Antibody Fv against a thioredoxin family protein from Ohtaekwangia sp.

The target was a thioredoxin family protein from Ohtaekwangia sp., possibly one domain of it. Proteins of this family typically carry a redox-active Cys-X-X-Cys motif, here Cys29 to Cys32. The binder was an antibody Fv, a heavy-chain and a light-chain variable domain, each numbered sequentially from its first residue. CDR-H1 to H3 and CDR-L1 to L3 are their binding loops.

Target sequence: MESLKHVTGIHPGISLQGFSLIYLYTDWCIPCAMMAPVLDNFSKSTNTTVIPVNIEKRPAEASIFEVYDIPTFILFKDAEVVWQHSGIISETTLREIVQSIQKTQ

Starting design: VH: QVQLQETGGGLVQPGGSMKISCVTSGFTSRYYRISWVRQSPGKGLEWVAEIPSKSSGGTTYYAPSVKGRFTVSRDDSQNMVYLQMNNLRAEDTGIYYCAQLDTRSYALNYWGQGTTVTVSS VL: DIVLTQTPLTLPVSPGQRATISCRASQSLDVDGFALMNWYQQKPGQPPKLLVHAVDILASGVPARFSGSGSGTDFTLTIHPVEPEDFATYYCQQANYGTSTFGGGTKLEIK

Folding the sequences together gives this model.
């Protein structure tokens, strides 16, 4: 668990158990707007907490993740990063990632 | 000022392999997203492959026409993006561009000048 | 795969006139009222240059005589009035869901 030893100030919304998704975006971002309904459906169907971080309004939070592409998704399981992706992603793919990680306990 | 420059093109026989490069400079961070786009006589522009920044989890994307034959990779310490092309065919002949994908617009904003790959016996 | 069909293949116009270039997608590009349809200009011996993104948003430095429009499967690039420097080949591009395709191109020629 090297990431936990080096992460001071893990985002307070990340669950210590279960899935959390950090979603990094800006207000003027067409792909980010397209992702809104995808993330709503994903959150409900997988019981995953989605934590949006506006990288322009909260640059200190964004710098912790070293984010330079938007949108960016960082998936946590039990407060450990298990997957990360930048760019558009389908709801189906996002669900498959969660399902795959659940099966490899 | 952002600049992209492709190198490594040339003549190759069908079934052969070639690696072409994209030298990048002027980005304000080392985390940028690159697409390869080729242009063949008579077919126009064709998107080929895409590589995100390393911070993005590293998933690469390929057009169906090249999937399984082409591999995109990057070396950020040298400001290089590579396209490894295997089992080349005549229809792979063209000018190969690297271009920066702006994820806010999902458009190719900065382009290199291109390098020519010719697949001919 | 989404196929983009551009019409016409060649478009002869005189400077000062209006040019209209069509791009038709094999399936709708609409996602909740948005589409990622881009347009590029290419002159001989040069790489493509971005003109329009997200259907109708002009890239920085692109003159107002260029405009994009459309939705669903039907998209249009309009140049009005056509200037001598506008004679070039134009490509549409869709970029939904991490992959993209280009149209076949439209060559704008002096009449």
């Amino acid at each position: 668990m090297e990431s936990l030893k080096h992460v001071t100030g893990i985002h307070p919304g990340i669950s210590l158990q279960g899935f959390s998704l950090i979603y990094l975006y800006t207000d003027w971002c067409i792909p980010c707007a397209m992702m809104a309904p995808v993330l709503d459906n994903f959150s409900k169907s997988t019981n995953t907490t989605v934590i949006p971080v506006n990288i322009e309004k909260r640059p200190a939070e964004a710098s912790i993740f070293e984010v330079y592409d938007i949108p960016t998704f960082i998936l946590f399981k039990d407060a450990e990063v298990v997957w990360q992706h930048s760019g558009i992603i389908s709801e189906t793919t996002l669900r498959e990632i969660v399902q795959s990680i659940q099966k490899t306990q | 000022q952002v600049q992209l420059q492709e190198t490594g093109g040339g003549l190759v026989q069908p079934g052969g392999s070639m690696k072409i490069s994209c030298v990048t400079s002027g980005f304000t961070s080392r985390y940028y997203r690159i697409s390869w786009v080729r242009q063949s006589p008579g077919k126009g522009l064709e998107w080929v492959a895409e590589i995100p920044s390393k911070s993005s989890g590293g998933t690469t994307y390929y057009a169906p026409s090249v999937k399984g034959r082409f591999t995109v990779s990057r070396d950020d310490s040298q400001n290089m993006v590579y396209l490894q092309m295997n089992n080349l065919r005549a229809e792979d002949t063209g000018i190969y561009y690297c271009a920066q994908l702006d994820t806010r617009s999902y458009a190719l904003n900065y382009w290199g000048q291109g390098t020519t790959v010719t697949v001919s016996s | 795969d989404i196929v983009l069909t551009q019409t016409p293949l060649t478009l002869p116009v005189s400077p000062g006139q209006r040019a209209t270039i069509s791009c038709r997608a094999s399936q709708s590009l609409d996602v909740d009222g948005f589409a990622l349809m881009n347009w590029y200009q290419q002159k001989p011996g040069q790489p493509p240059k971005l003109l329009v993104h997200a259907v109708d948003i002009l890239a920085s430095g692109v003159p107002a005589r260029f405009s994009g429009s459309g939705s669903g499967t039907d998209f249009t690039l309009t140049i009005h009035p056509v200037e001598p420097e506008d004679f070039a080949t134009y490509y549409c591009q869709q970029a939904n869901y991490g992959t993209s395709t280009f149209g076949g191109g439209t060559k704008l020629e002096i009449k």

No dependable placement of the starting design on the target could be modelled, so its contacts could not be named. Structures and outcomes alike were computed; nothing here has been tested at the bench. Each mutant was compared with the running best.

1. The first mutant carried heavy-chain p.Ser29Asp + heavy-chain p.Arg104Lys, in CDR-H1 and CDR-H3. Neither old residue had a contact that could be trusted. In silico, the mutant performed on par with the starting design, which stayed the running best. The new Asp29 and Lys104 could not be placed reliably either. Lys104 kept the positive charge of Arg104, but the contacts do not explain the result.

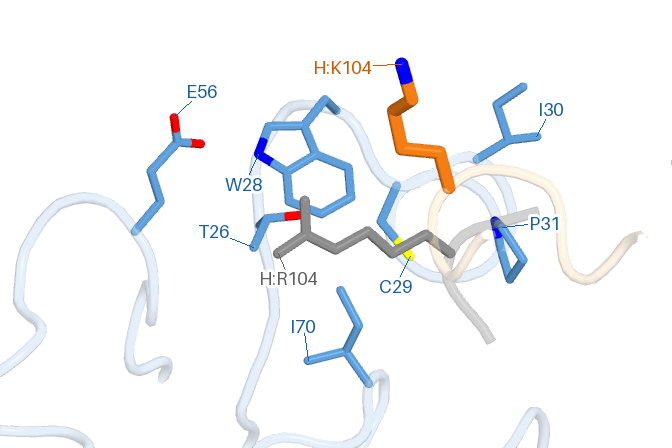
Close-up of heavy-chain p.Arg104Lys near target Trp28, Ile30, Pro31 and Ile70, with the old side chain gray, the new one orange and target residues blue. Here and below, any dashes link polar atoms that lie close in one sampled model; the discussion ignores those that don't recur across predictions.

2. Light-chain p.Asp32Asn changed a CDR-L1 residue whose position on the target was still uncertain. The mutant outperformed the starting design in silico and became the running best. Asn32 now packed against target Met34 and Pro37. A likely reason is that a neutral, polar amide suited this uncharged patch better than a carboxylate.

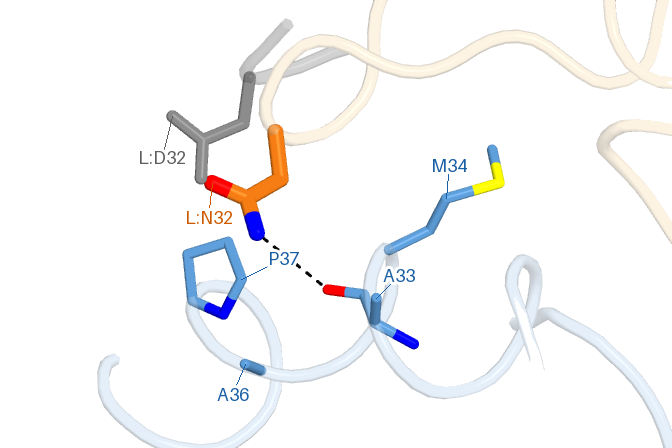
Close-up of light-chain p.Asp32Asn near target Met34 and Pro37.

3. Light-chain p.Asn32Arg revisited that position, where Asn32 packed on target Met34 and Pro37. This mutant underperformed in silico, and Asn32 was kept. The modelled complex lost its dependable placement, so no contact could be assigned to Arg32. Arginine is long and positively charged, and either feature may have fitted poorly beside Met34 and Pro37.

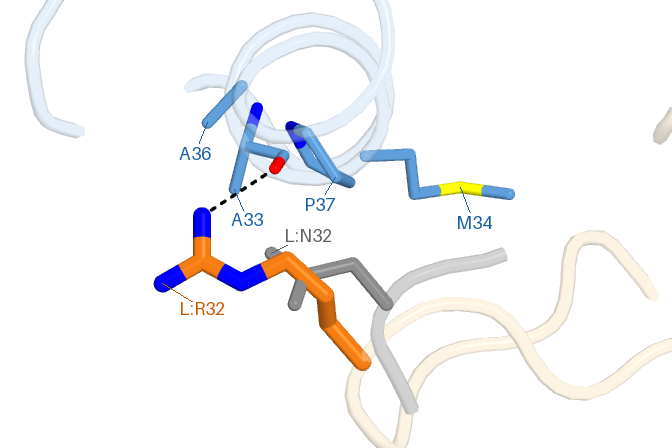
Close-up of light-chain p.Asn32Arg near target Met34 and Pro37.

4. Heavy-chain p.Thr103Leu + light-chain p.Val31Asp came next. Thr103, in CDR-H3, made only slight contact with target Pro31, Asp69 and Ile70, while Val31, in CDR-L1, packed on target Met34. Together the edits underperformed by a wide margin in silico and were dropped. Neither new residue could be placed with confidence. A charged Asp31 facing Met34 may have been costly, but the pair was not separated.

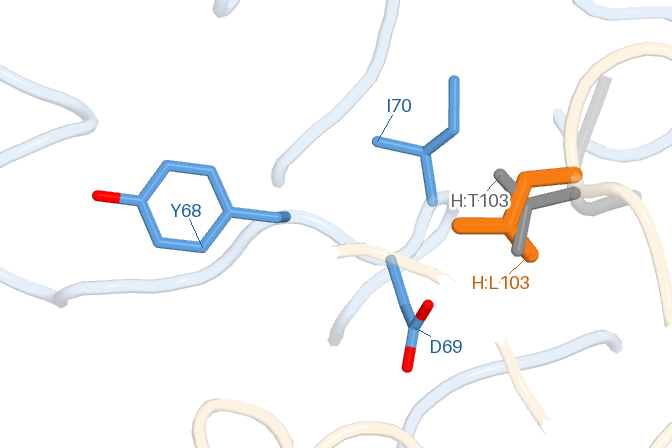
Close-up of heavy-chain p.Thr103Leu near target Tyr68, Asp69 and Ile70, with the mutant laid onto the earlier design's pose.

5. Heavy-chain p.Tyr31Val altered CDR-H1, where Tyr31 packed on target Tyr68. In silico the mutant underperformed, so the running best kept its tyrosine. Val31 had no reliable placement. The smaller side chain, lacking an aromatic ring, probably offered less surface to Tyr68.

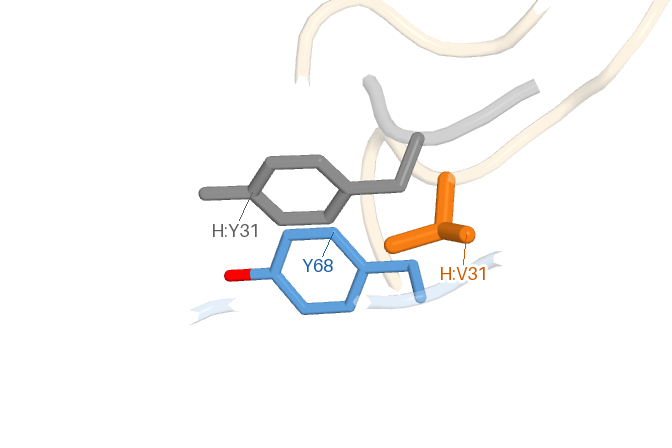
Close-up of heavy-chain p.Tyr31Val near target Tyr68.

6. Light-chain p.Asp30Thr + light-chain p.Gly98Asp touched CDR-L1 and CDR-L3. Neither Asp30 nor Gly98 held a steady contact with the target. The mutant performed on par in silico, and neither edit was carried forward. Thr30 still had no steady partner, and Asp98 only grazed target His85. With so little contact gained or lost, a small effect seems reasonable.

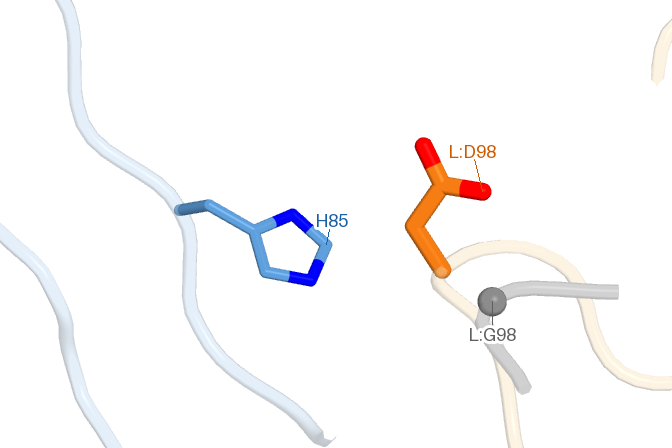
Close-up of light-chain p.Gly98Asp near target His85.

7. Light-chain p.Asn32Val replaced the asparagine that packed on target Met34 and Pro37 with a hydrophobic residue. By a wide margin, this mutant underperformed in silico; Asn32 stayed. Val32 had no dependable placement. Since valine is uncharged, avoiding charge was evidently not enough here, and the polarity of asparagine probably mattered too.

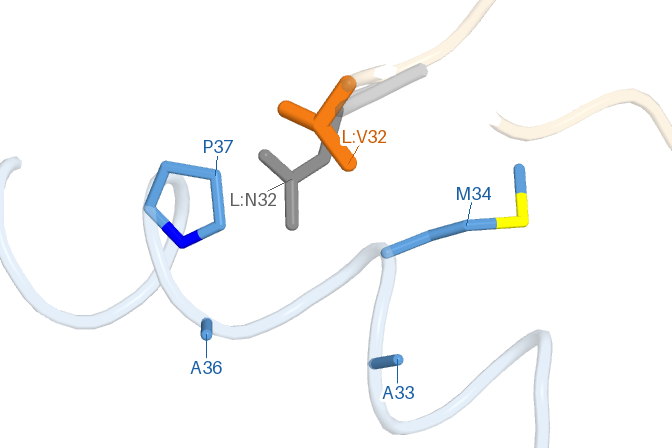
Close-up of light-chain p.Asn32Val near target Met34 and Pro37.

8. Heavy-chain p.Tyr106Phe + light-chain p.Phe34Arg changed CDR-H3 and CDR-L1. Tyr106 packed on target Pro31, Pro71 and Gly87, and its side chain hydrogen-bonded to the backbone of Ile70 and Gly87. Phe34 packed on target Met34. The pair underperformed in silico and was not kept. Neither Phe106 nor Arg34 could be placed reliably. One edit removed a hydroxyl and the other put a charge near Met34; either could have contributed.

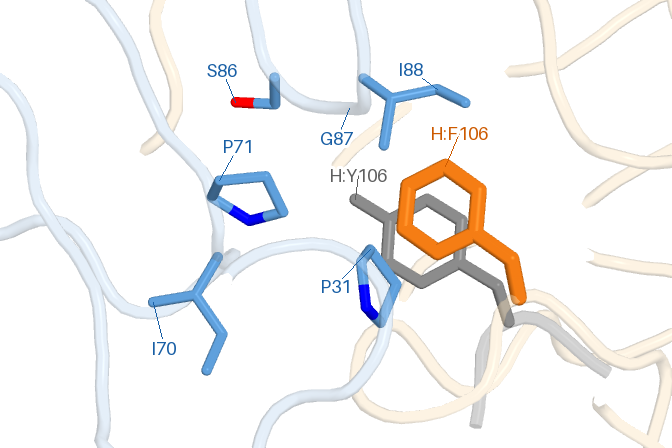
Close-up of heavy-chain p.Tyr106Phe near target Pro31, Ile70, Pro71 and Gly87.

9. Heavy-chain p.Arg33Lys + heavy-chain p.Ser56Ala both faced target Asp69. Arg33, in CDR-H1, formed a salt bridge with it; Ser56, in CDR-H2, hydrogen-bonded to it and packed on it. In silico there was no real difference from the running best, which was left unchanged. Lys33 kept the salt bridge, and Ala56 kept the packing but lost the hydrogen bond. Elsewhere, heavy-chain Arg30 gained packing on Tyr68 and Tyr31 on Ile70, while Tyr106 lost Pro71. The retained positive charge at position 33 probably helped to hold the level.

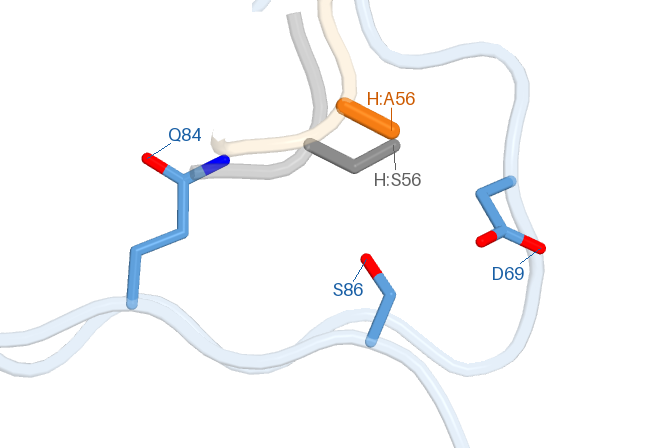
Close-up of heavy-chain p.Ser56Ala near target Asp69.

10. Heavy-chain p.Tyr106Met tested position 106 alone, where tyrosine had the contacts described in paragraph 8. The mutant performed on par in silico, and Tyr106 stayed. Met106 kept only the packing on target Pro31. Heavy-chain Thr103 gained a side-chain hydrogen bond to the backbone of Ile70, and Arg104 packed on Ile70, but Arg33 lost its salt bridge with Asp69. The new contacts may have offset the lost ones.

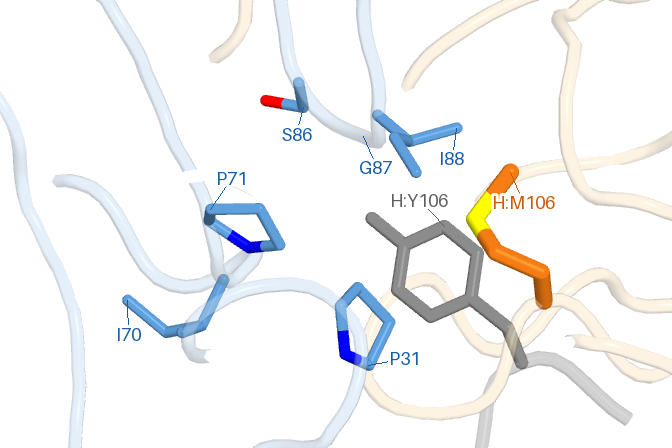
Close-up of heavy-chain p.Tyr106Met near target Pro31, Ile70, Pro71 and Gly87.

11. Light-chain p.Tyr97Met altered a CDR-L3 residue that made only slight contact with target Ile88. It neither outperformed nor underperformed in silico, and the edit was set aside. Met97 packed on target Ser86. Nearby, light-chain Val31 moved from Met34 to Ile88, and Asn32 from Pro37 to Val38. These exchanges may have roughly cancelled out.

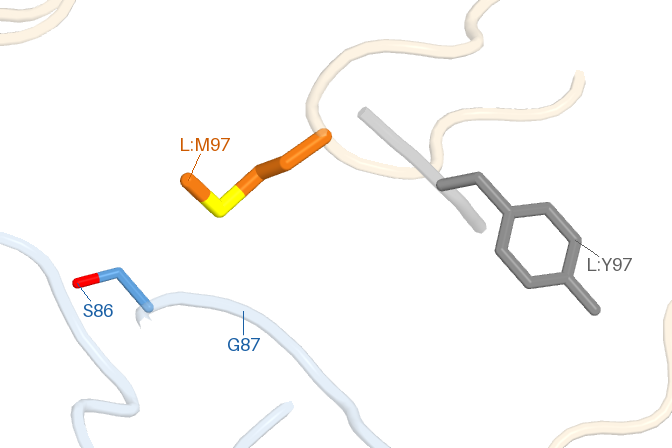
Close-up of light-chain p.Tyr97Met near target Ser86, with the old binder laid onto the new pose.

12. Heavy-chain p.Ser55Val + light-chain p.Asn96Met changed CDR-H2 and CDR-L3. The Ser55 side chain hydrogen-bonded to the backbone of target Glu66, and Asn96 lightly touched target Ile88. The result in silico was a draw, with no change to the running best. Val55, unable to make a side-chain hydrogen bond, only brushed Glu66, while Met96 packed on target Met34. That hydrophobic contact may have made up for the lost bond.

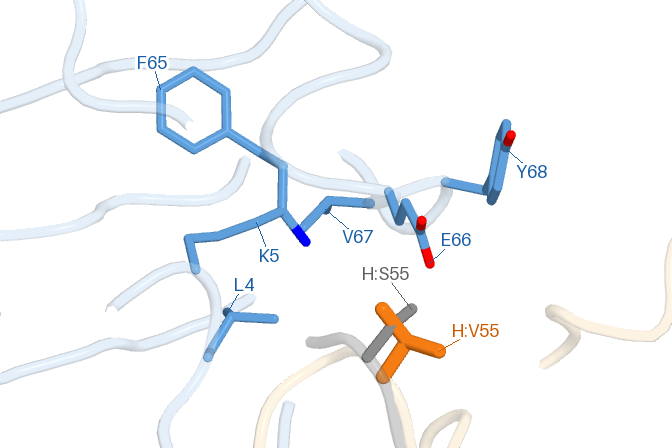
Close-up of heavy-chain p.Ser55Val near target Glu66.

13. Light-chain p.Ala54Lys altered CDR-L2, where Ala54 made slight contact with target Ile30. The mutant underperformed by a wide margin in silico, so alanine was retained. Lys54 could not be placed with confidence. A long, charged side chain was probably a poor match for a spot beside hydrophobic Ile30.

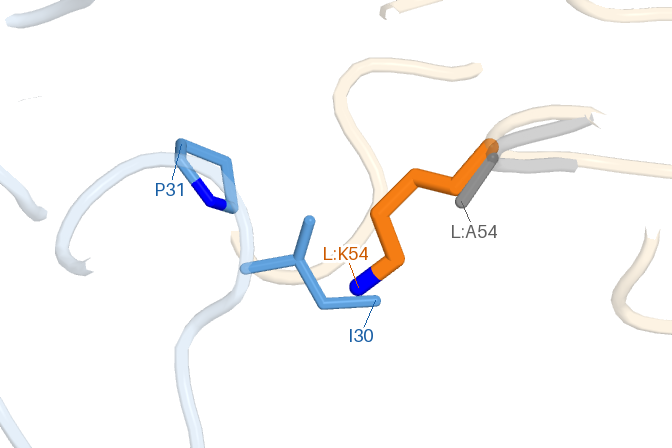
Close-up of light-chain p.Ala54Lys near target Ile30 and Pro31, with the mutant laid onto the earlier design's pose.

14. Heavy-chain p.Thr103Leu + light-chain p.Gly98Asn combined a CDR-H3 edit with one in CDR-L3. Thr103 made slight contact with target Pro31, Asp69 and Ile70; Gly98 had no steady contact. The mutant outperformed the running best by a wide margin in silico and replaced it. Leu103 packed on Asp69 and Ile70, and the Asn98 side chain hydrogen-bonded to the backbone of Ser86. The pose also shifted: heavy-chain Arg30 gained Tyr68 and light-chain Val31 gained Ile88 and Ser90, while contacts from light-chain Val31, Asn32 and Leu36 to Met34 or Pro37 were lost. Leucine's larger hydrophobic surface may have helped at Ile70, but the edits' shares cannot be separated.

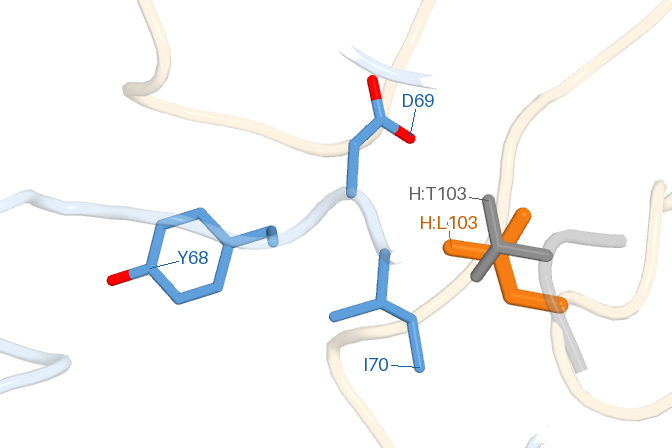
Close-up of heavy-chain p.Thr103Leu near target Tyr68, Asp69 and Ile70.

15. Light-chain p.Val31Ala + light-chain p.Phe34Asn both lay in CDR-L1. In the new running best, Val31 packed on target Ile88 and Ser90, and Phe34 on Met34 and Ile88. The double mutant underperformed by a wide margin in silico and was discarded. Neither replacement had a reliable placement. Both edits reduced hydrophobic surface, a plausible cause, though their separate effects are unknown.

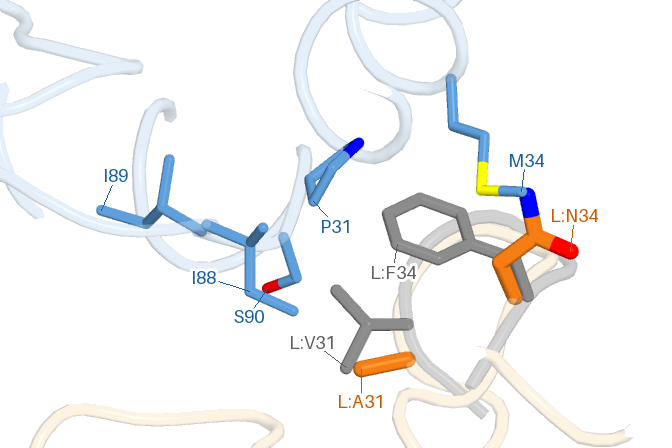
Close-up of light-chain p.Val31Ala and p.Phe34Asn near target Met34, Ile88 and Ser90, with the mutant laid onto the earlier design's pose.

16. Heavy-chain p.Tyr106Trp + light-chain p.Phe34Leu changed two well-buttressed positions. Tyr106 packed on target Pro31, Ile70, Pro71 and Gly87, with a side-chain hydrogen bond to the backbone of Ile70; Phe34 packed on Met34 and Ile88. In silico the pair underperformed by a wide margin, and both original residues stayed. Neither new side chain could be placed dependably. Tryptophan's bulk or the loss of the ring at position 34 may have been responsible.

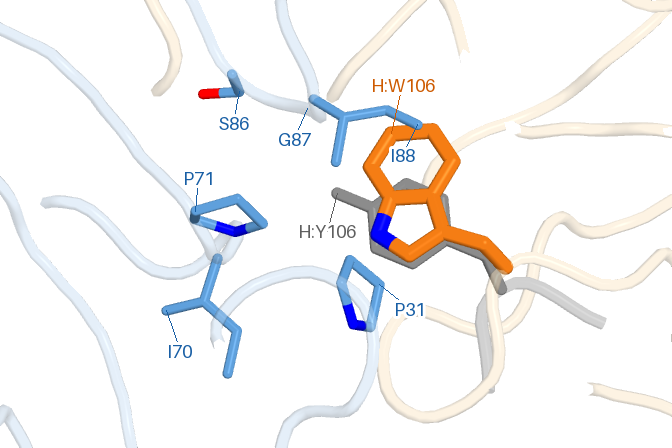
Close-up of heavy-chain p.Tyr106Trp near target Pro31, Ile70, Pro71 and Gly87.

17. Light-chain p.Asn96Phe altered CDR-L3, where Asn96 packed on target Ile88. This mutant, too, underperformed by a wide margin in silico, and Asn96 was kept. Phe96 found no steady contact. Light-chain Val31 lost Ile88 and Ser90, and heavy-chain Tyr106 lost Ile70, although light-chain Asn32, Leu36 and Tyr97 gained contacts with Pro37, Met34 and Ser90. The bulky ring probably disturbed its surroundings.

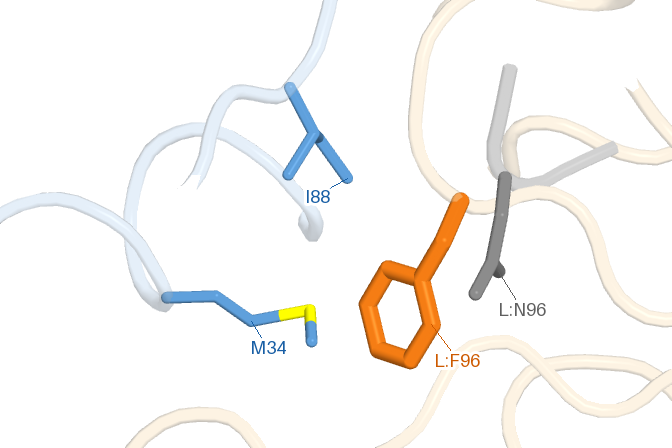
Close-up of light-chain p.Asn96Phe near target Met34 and Ile88.

18. Heavy-chain p.Ser53Asp changed a CDR-H2 residue that only lightly touched target Tyr68. The mutant outperformed in silico and became the running best. Asp53 packed on Tyr68, and light-chain Leu36 gained Met34. Against that, the Asn32 side chain lost hydrogen bonds to the backbone of Ile89 and Glu91, and light-chain Phe34 lost Ile88. Asp53, larger than serine, may have covered Tyr68 better.

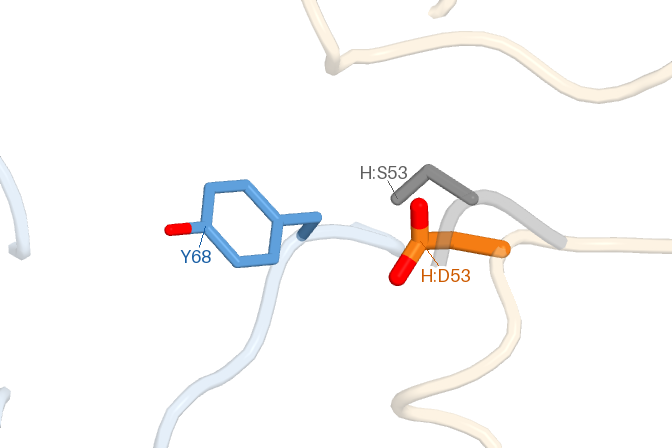
Close-up of heavy-chain p.Ser53Asp near target Tyr68.

The overall best was this last running best, carrying heavy-chain p.Ser53Asp + heavy-chain p.Thr103Leu + light-chain p.Asp32Asn + light-chain p.Gly98Asn. It outperformed the starting design by a wide margin in silico, and its interface was modelled with confidence.

Overall best design: VH: QVQLQETGGGLVQPGGSMKISCVTSGFTSRYYRISWVRQSPGKGLEWVAEIPDKSSGGTTYYAPSVKGRFTVSRDDSQNMVYLQMNNLRAEDTGIYYCAQLDLRSYALNYWGQGTTVTVSS VL: DIVLTQTPLTLPVSPGQRATISCRASQSLDVNGFALMNWYQQKPGQPPKLLVHAVDILASGVPARFSGSGSGTDFTLTIHPVEPEDFATYYCQQANYNTSTFGGGTKLEIK

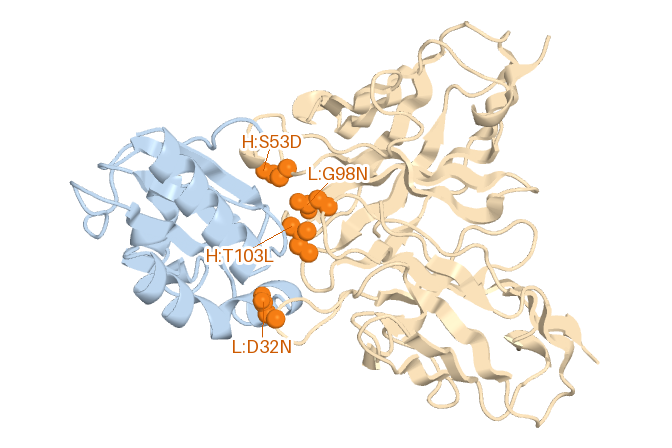
The whole final complex, with the target pale blue, the binder pale orange and the side chains that differ from the start shown as orange spheres.

What this target wants from a binder, as far as the predictions favor anything, is a hydrophobic and aromatic core with polar groups placed around it. On the heavy chain, Tyr31 packed on target Trp28, Ile55, Tyr68 and Ile70, and valine was a poor substitute. Arg33 met Asp69, where a positive charge is favored; lysine kept that bridge. Leu103 covered Asp69 and Ile70, and Asp53 covered Tyr68. Tyr106 joined Pro31, Ile70 and Pro71, but its need is less certain: methionine alone held level in an earlier background, while phenylalanine and tryptophan failed only alongside edits at light-chain position 34.

On the light chain, Asn32 had the clearest support, since aspartate, arginine and valine each fared worse there. Phe34 and Val31 supplied hydrophobic contact around Met34 and Ile88; every replacement tried at either came in a losing pair, so keeping them is prudent rather than proven. Asn98 reached the backbone of Ser86, but its benefit was never separated from that of Leu103.

The predictions advise against a long, charged residue at light-chain position 54 and a bulky ring at position 96. Charge beside Met34 also looks risky, though part of that evidence comes from paired edits. Heavy-chain positions 55 and 56 seemed more forgiving, again judged only from pairs.